Researcher: The site on this FkbM family methyltransferase from Mycobacterium tuberculosis mixes charged and hydrophobic side chains. How can a nanobody cover the oily parts without stranding charges away from water?

The target sequence is: MQRSASTDPLWECRRCALGDVDGTISINVAGNEGASSSVLPMLKRHQDAFPPANYVGAQRVPIHRLDSVAADVLRPNDIAFLKIDVQGFEKQVIAGGDSTVHDRCVGMQLELSFQPLYEGGMLIREALDLVDSLGFTLSGLQPGFTDPRNGRMLQADGIFFRGSD

The starting nanobody is: QVQLVESGGGLVRTGGSLRLSCAASGSILRRYRLKWYRQAPGLQREWIATIRKILSNDYASSVEGRFTGSRENEETVYLYLNNLEPEDTAVYYCEVSSFRRRRTYWGQGTQVTVSS

Here is the predicted structure of the unmutated complex.
Amino acid sequence: MQRSASTDPLWECRRCALGDVDGTISINVAGNEGASSSVLPMLKRHQDAFPPANYVGAQRVPIHRLDSVAADVLRPNDIAFLKIDVQGFEKQVIAGGDSTVHDRCVGMQLELSFQPLYEGGMLIREALDLVDSLGFTLSGLQPGFTDPRNGRMLQADGIFFRGSD
Amino acid sequence: QVQLVESGGGLVRTGGSLRLSCAASGSILRRYRLKWYRQAPGLQREWIATIRKILSNDYASSVEGRFTGSRENEETVYLYLNNLEPEDTAVYYCEVSSFRRRRTYWGQGTQVTVSS
């Protein structure tokens, strides 16, 4: 749904997935109104912690590199903050956005997983190392998805800004 | 002060190999990826490779499969040139861009000449 773009002239929405290739891909659609949809298989820990997120189908959508999309939407002098919430596909989004991330971004928000929730998704240690190698430093954490059965935090949002060289 | 210095160029026959190196000062390679470019006589400078710390390297189609880059440490990156052709004759440059300094750093270049 592109509700924000249709009611706010400062928004532009694109109906596509982001990744490290251009093409078409199947995305697994979650039962919680799509909120936990992902390209990746969902793991039992996620399913047990929030059953409404279980997959109910699949949909074919275009997939593009972030660099391809950014070339259309960013003006030459624009500075960007990149918020990534792609349910386990964060590494692929960043890989597809090499120029955008390095040349345009002053900061980013990245969902960090403490435990595996999607097959092949990054865990927090790998994510922190990756973002550091891109020139960003962790500046804040916001609690996220918590397993209601035991109170265990499964995800948090990391807020990152450019560090010193 | 950031400095980039290429070396390892030379004259080689078709089918030969060379190893180029880029030495970087100032710990710039710790947090930035390094790009290789080349410029043949009369042509514009052309991107050929991006060497990263964690994500996969990328190569231009003209060199993919023949050239391989590796990061040896925080100060040195290599580019291995294999199965060289006369069309690979060029000055080879390494480059690093720093977003926070708003600057692009280039080395002086190293000449590669491939004879028939």

Modeller: All structures and binding outcomes here are computed predictions, with no assay behind them. Numbering runs sequentially along each chain, not by an antibody scheme. The binder's CDR1 loop reaches target Asp132 and Asp98, CDR2 lies against helices bearing Ala95 and Leu130, and CDR3 sits near Arg162 and Asp165. Each trial swaps residues in the incumbent, the best design so far.

Researcher: How does a variant with R31K, I54T and R100D compare with the start?

Modeller: Its predicted affinity falls far short. Binder Arg31 forms a salt bridge with target Asp132, Ile54 rests on target Leu130, and Arg100 hydrogen-bonds to the backbone of target Gly163. The variant has no reliable pose, so no single swap can be blamed.

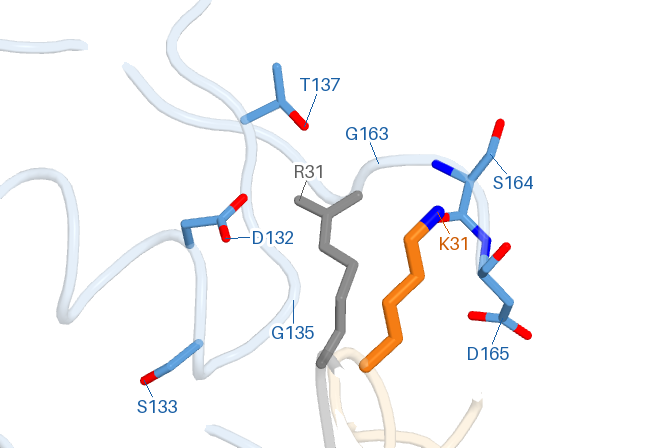
R31K near target Asp132 and Thr137, with the variant laid onto the earlier pose, the old side chain gray, the new orange and the target's residues blue. Only one of the repeated predictions is pictured each time, with dashes for its possible hydrogen bonds; the text follows the consensus of the predictions, so the two can differ.

Researcher: Is binding worse after R31A and L55W?

Modeller: Yes, it is predicted to be far worse. Alanine cannot make Arg31's salt bridge, and tryptophan may crowd the spot where CDR2's Leu55 meets target Lys91, Ala95 and Leu130. The placement is too uncertain to tell.

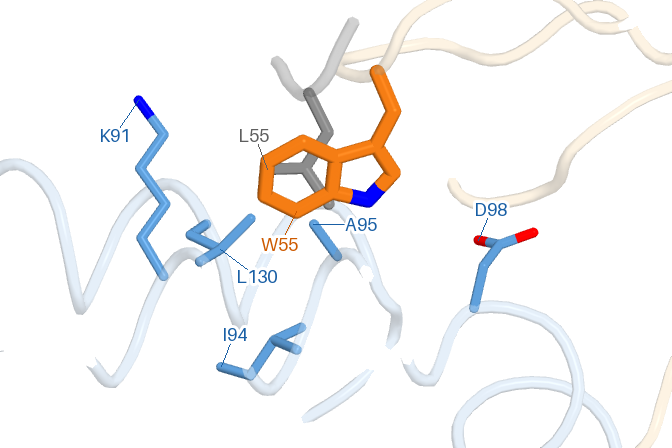
L55W beside target Lys91, Ala95 and Leu130.

Researcher: Suppose we swap in S98P and R101G. Is that an upgrade?

Modeller: Yes, a predicted upgrade, and the new incumbent. Both CDR3 residues give up polar bonds to target Asp165, as does binder Tyr32. Pro98 only grazes target His102 and Gly101 holds nothing, while Arg100 gains a hydrogen bond to the backbone of target Asp78. The contacts hardly explain the gain, though proline and glycine could reshape the loop.

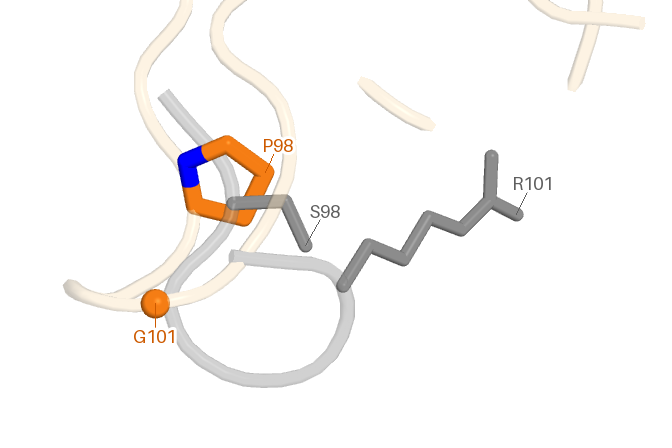
R101G and S98P, with the old binder laid onto the new pose and no target residue close enough to draw.

Researcher: Does the binder attach better after Y32R and I54V?

Modeller: No, it is expected to attach about as before, so the incumbent stays. Valine keeps isoleucine's packing on target Asp129 and Leu130. In CDR1, Tyr32's contact with target Gly135 gives way to an arginine near the like charge of target Arg162, and binder Arg31 loses a backbone hydrogen bond, with little apparent net cost.

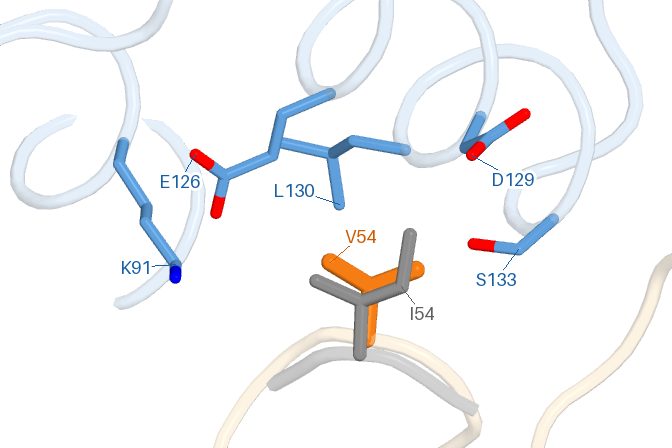
I54V beside target Asp129 and Leu130.

Researcher: How do R30H, R52N and F99W compare with the incumbent?

Modeller: They fall far short in predicted affinity. Binder Arg30 and Arg52 pair with target Asp132 and Asp98 respectively, and Phe99 nestles among target His102, Val106 and Arg162. Lost charge or added bulk could each hurt, but no trustworthy pose emerges to separate them.

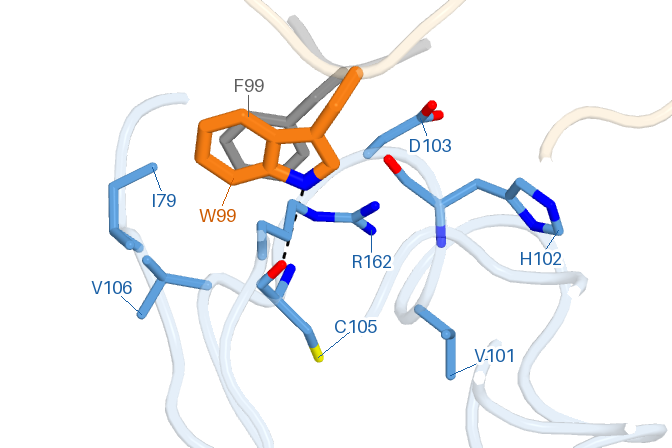
F99W among target His102, Val106 and Arg162.

Researcher: Is binding worse with R100Y alone?

Modeller: Yes, it is computed to be worse. Arg100 touches target Asn77 and hydrogen-bonds to the Asp78 backbone, whereas tyrosine just leans on target Asp103. Losing that bond may outweigh relieving the repulsion from nearby target Arg104.

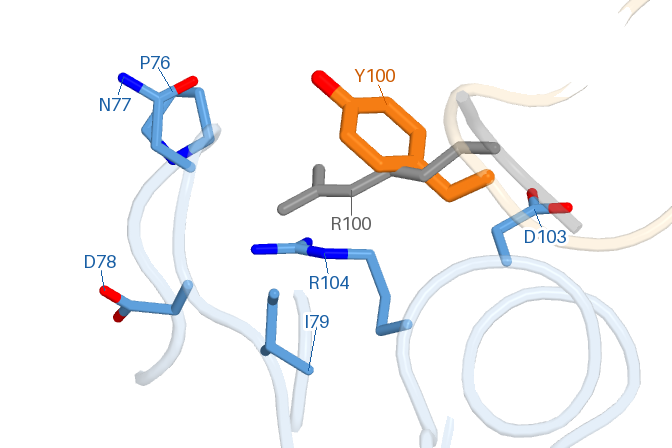
R100Y near target Asp78, Asp103 and Arg104.

Researcher: Would D58M be an upgrade?

Modeller: Yes, in the predictions, and it is carried forward. CDR2's Asp58 has no lasting contact, while methionine lies against target Asp98. Binder Arg52 also gains packing and a backbone hydrogen bond at target Ala95, and Ile54 reaches target Glu126. Removing a negative charge near an acidic residue plausibly lets the loop settle in.

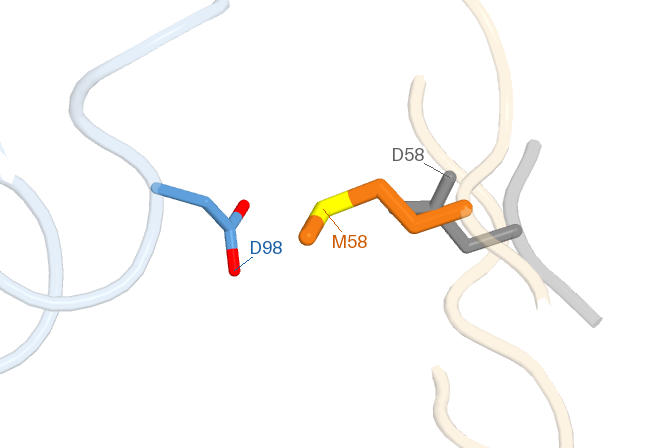
D58M beside target Asp98.

Researcher: Does it attach better after R30E, L55I and F99T?

Modeller: No, it is predicted to attach far less well. Glutamate puts a negative charge where Arg30 pairs with target Asp132, isoleucine changes the shape facing target Ala95 and Leu130, and threonine removes the ring lying on target Val106 and Arg162. Without a dependable pose, all remain suspects.

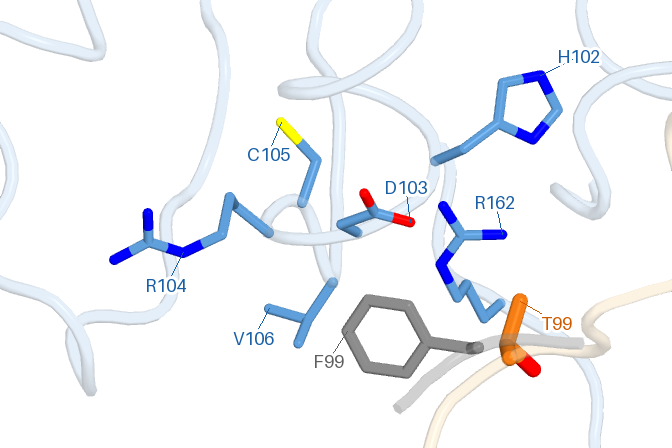
F99T near target His102, Val106 and Arg162, with the variant laid onto the earlier pose.

Researcher: How does R100Y compare now that Met58 is present?

Modeller: It falls short of the incumbent in predicted affinity. Arg100 bonds to the backbone of target Asp78 and rests on Ile79, while tyrosine finds no stable partner. The swap seems to surrender a useful hold for nothing.

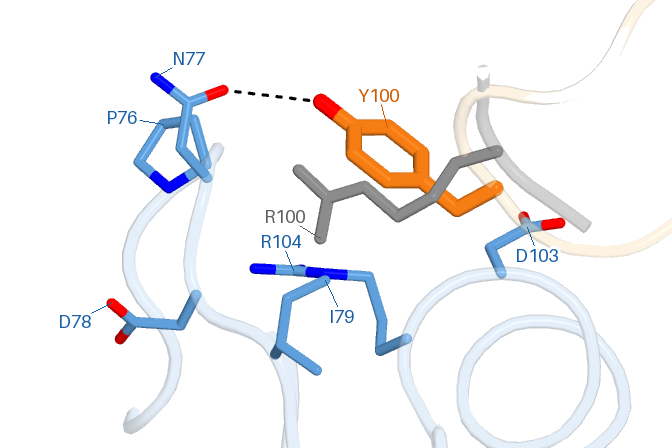
R100Y near target Asp78, Ile79 and Arg104.

Researcher: Is binding worse after Y32H, I54L and P98S?

Modeller: No, it is predicted to be better, and this becomes the incumbent. Leu54 keeps isoleucine's packing on target Asp129 and Leu130, leaves Glu126, and gains a hydrogen bond from its backbone to target Lys91. His32, like the tyrosine, only brushes target Ser133, and the restored Ser98 skims target Asp165 where proline held nothing. The new bond may help, but the credit belongs to the set.

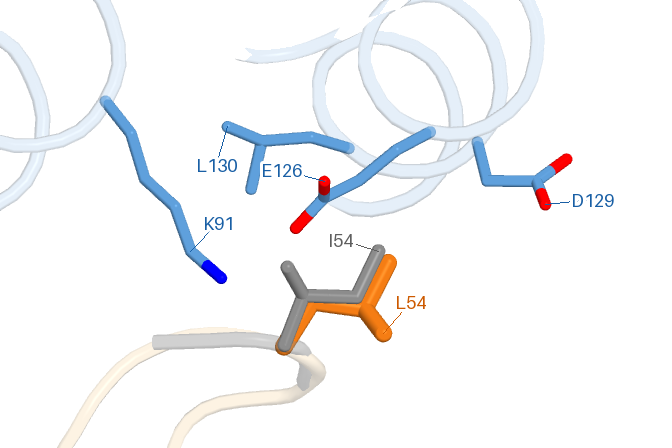
I54L among target Lys91, Asp129 and Leu130.

Researcher: Suppose we swap in R33Q and L54A. An upgrade?

Modeller: No, a large predicted downgrade, with no convincing pose. CDR1's Arg33 forms a salt bridge with target Asp98 and lies against His102. Glutamine lacks the charge, and alanine probably covers target Leu130 poorly, so either could matter.

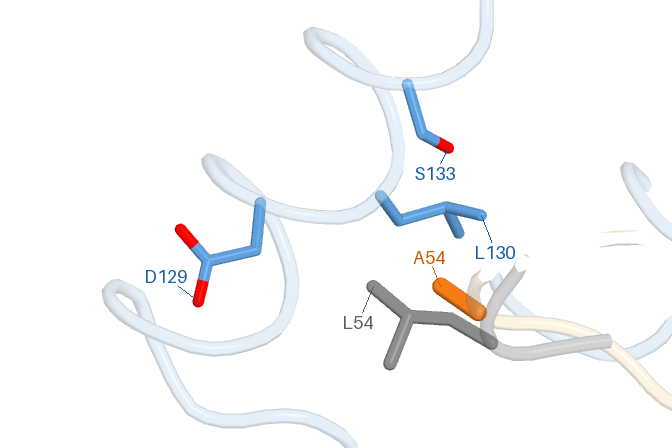
L54A beside target Asp129, Leu130 and Ser133.

Researcher: Does it attach better with R33Y, L55F and R103N?

Modeller: No, far less well by prediction, and the pose is unresolved. Binder Arg103 only grazes target Asp165, so I suspect Arg33's lost pairing with target Asp98, or the ring replacing leucine against target Ala95.

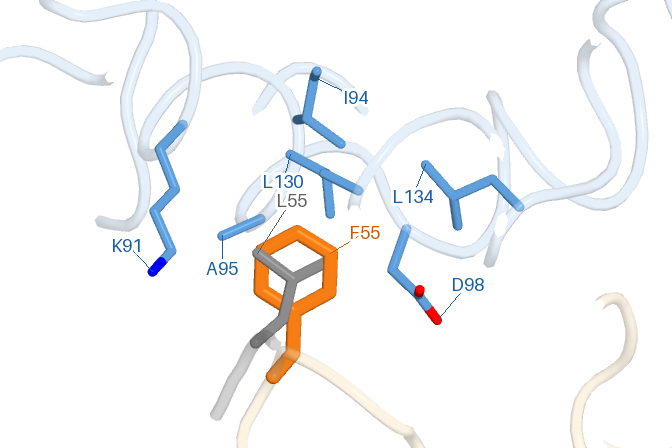
L55F among target Lys91, Ala95 and Leu130.

Researcher: How does the variant with R31L and R103Y compare?

Modeller: Its predicted affinity closely matches the incumbent's, and it is not kept. Arg31's salt bridge to target Asp132 and hydrogen bonds to Gly135 and Thr137 vanish, and neither new residue holds the target. Binder His32 gains a hydrogen bond to the target's Ser133 backbone, and Arg33 one to target His102. These may compensate, making Arg31 more dispensable than its contacts suggest.

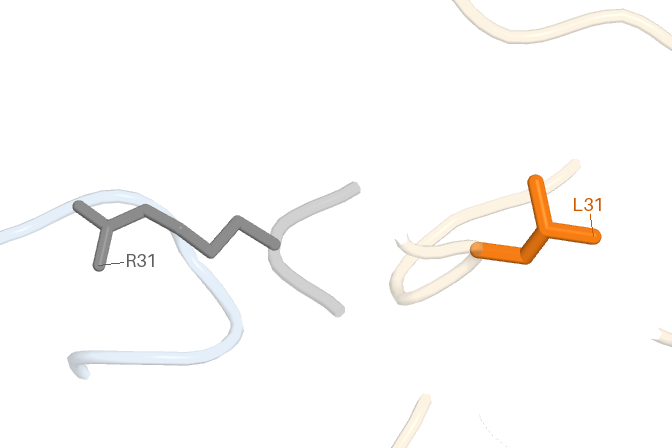
R31L, with the old binder laid onto the new pose and no target residue close enough to draw.

Researcher: Is binding worse after L54H?

Modeller: No, it is modelled as about the same, and leucine stays. Histidine loses the backbone bond to target Lys91 but still covers Asp129 and Leu130. This partly polar spot seems to care more about coverage than about that bond.

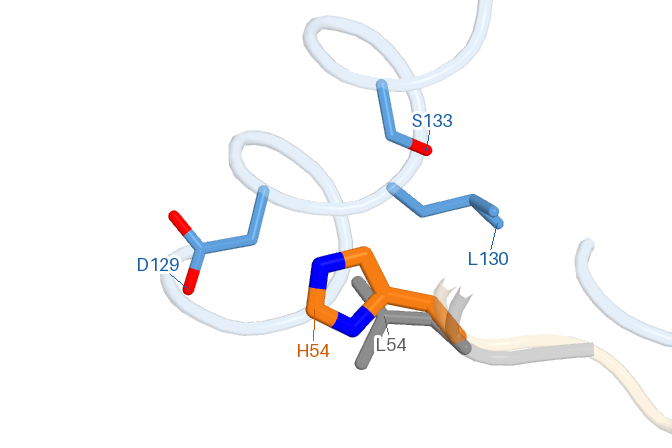
L54H beside target Asp129, Leu130 and Ser133.

Researcher: Would K53R, L55F and S98R be an upgrade?

Modeller: No, the prediction is a large downgrade. Yet Arg53 trades lysine's contact with target Ser133 for a salt bridge to Asp129, Phe55 keeps leucine's contacts and adds target Ile94, and binder Arg33 gains a salt bridge to target Asp103. Arg98, like serine, scarcely reaches target Asp165. These contacts do not explain the loss.

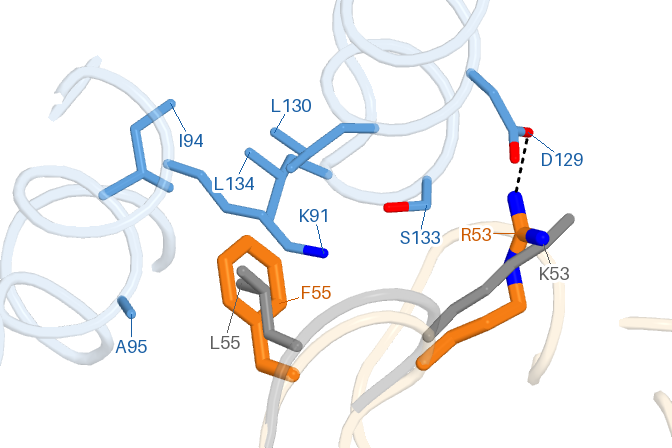
L55F and K53R near target Ile94, Asp129 and Leu130.

Researcher: Does the present incumbent attach better with R100Y?

Modeller: Yes, it is predicted to attach better, and the swap is kept. Here Arg100 no longer bonds to target Asp78 and only skims the surface. Tyr100 settles on target Val106 and Arg162 and makes a backbone-to-backbone hydrogen bond with His102. Binder Arg33 and Ser97 also gain bonds to that histidine, though Arg31's bond to target Thr137 and Leu54's to Lys91 go. The swap probably pays here because arginine has little left to lose and tyrosine finds a seat.

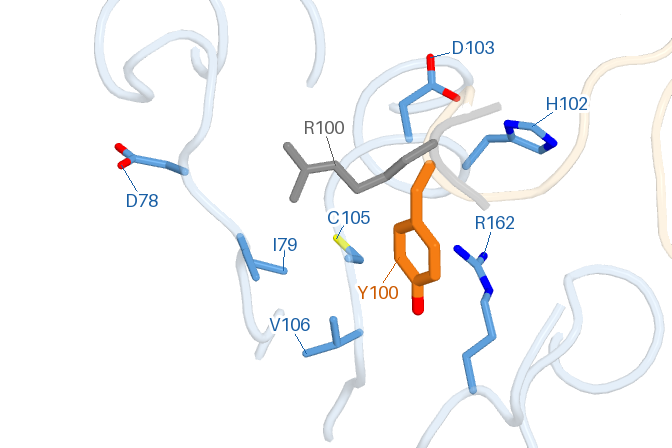
R100Y among target His102, Val106 and Arg162.

Researcher: Which design is best overall?

Modeller: That one, carrying Y32H, I54L, D58M, R100Y and R101G, with position 98 back to serine. It is predicted to bind far better than the start, with a confidently modelled interface.

Its sequence is: QVQLVESGGGLVRTGGSLRLSCAASGSILRRHRLKWYRQAPGLQREWIATIRKLLSNMYASSVEGRFTGSRENEETVYLYLNNLEPEDTAVYYCEVSSFYGRRTYWGQGTQVTVSS

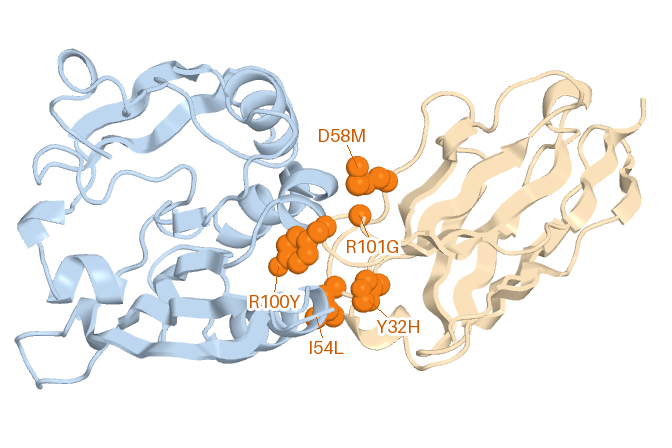
The whole final complex, with the target pale blue, the binder pale orange and side chains that differ from the start as orange spheres.

Researcher: What does this target want from a binder?

Modeller: The predictions favor arginines at binder positions 33 and 52 to pair with target Asp98, with methionine rather than aspartate beside them at 58. They favor leucine at 55 against target Ala95 and Leu130, and enough side chain at 54 to cover Asp129 and Leu130, whether leucine, isoleucine, valine or histidine. In CDR3 they favor Phe99 against target His102, Leu134 and Arg162, and Tyr100 on Val106 and Arg162, though tyrosine helps only in the later background.

They argue against removing those arginines, shrinking 54 to alanine or threonine, or replacing Leu55 or Phe99, although those changes are only seen alongside other swaps. Extra salt bridges guarantee nothing, and a swap's predicted worth depends on the loops around it.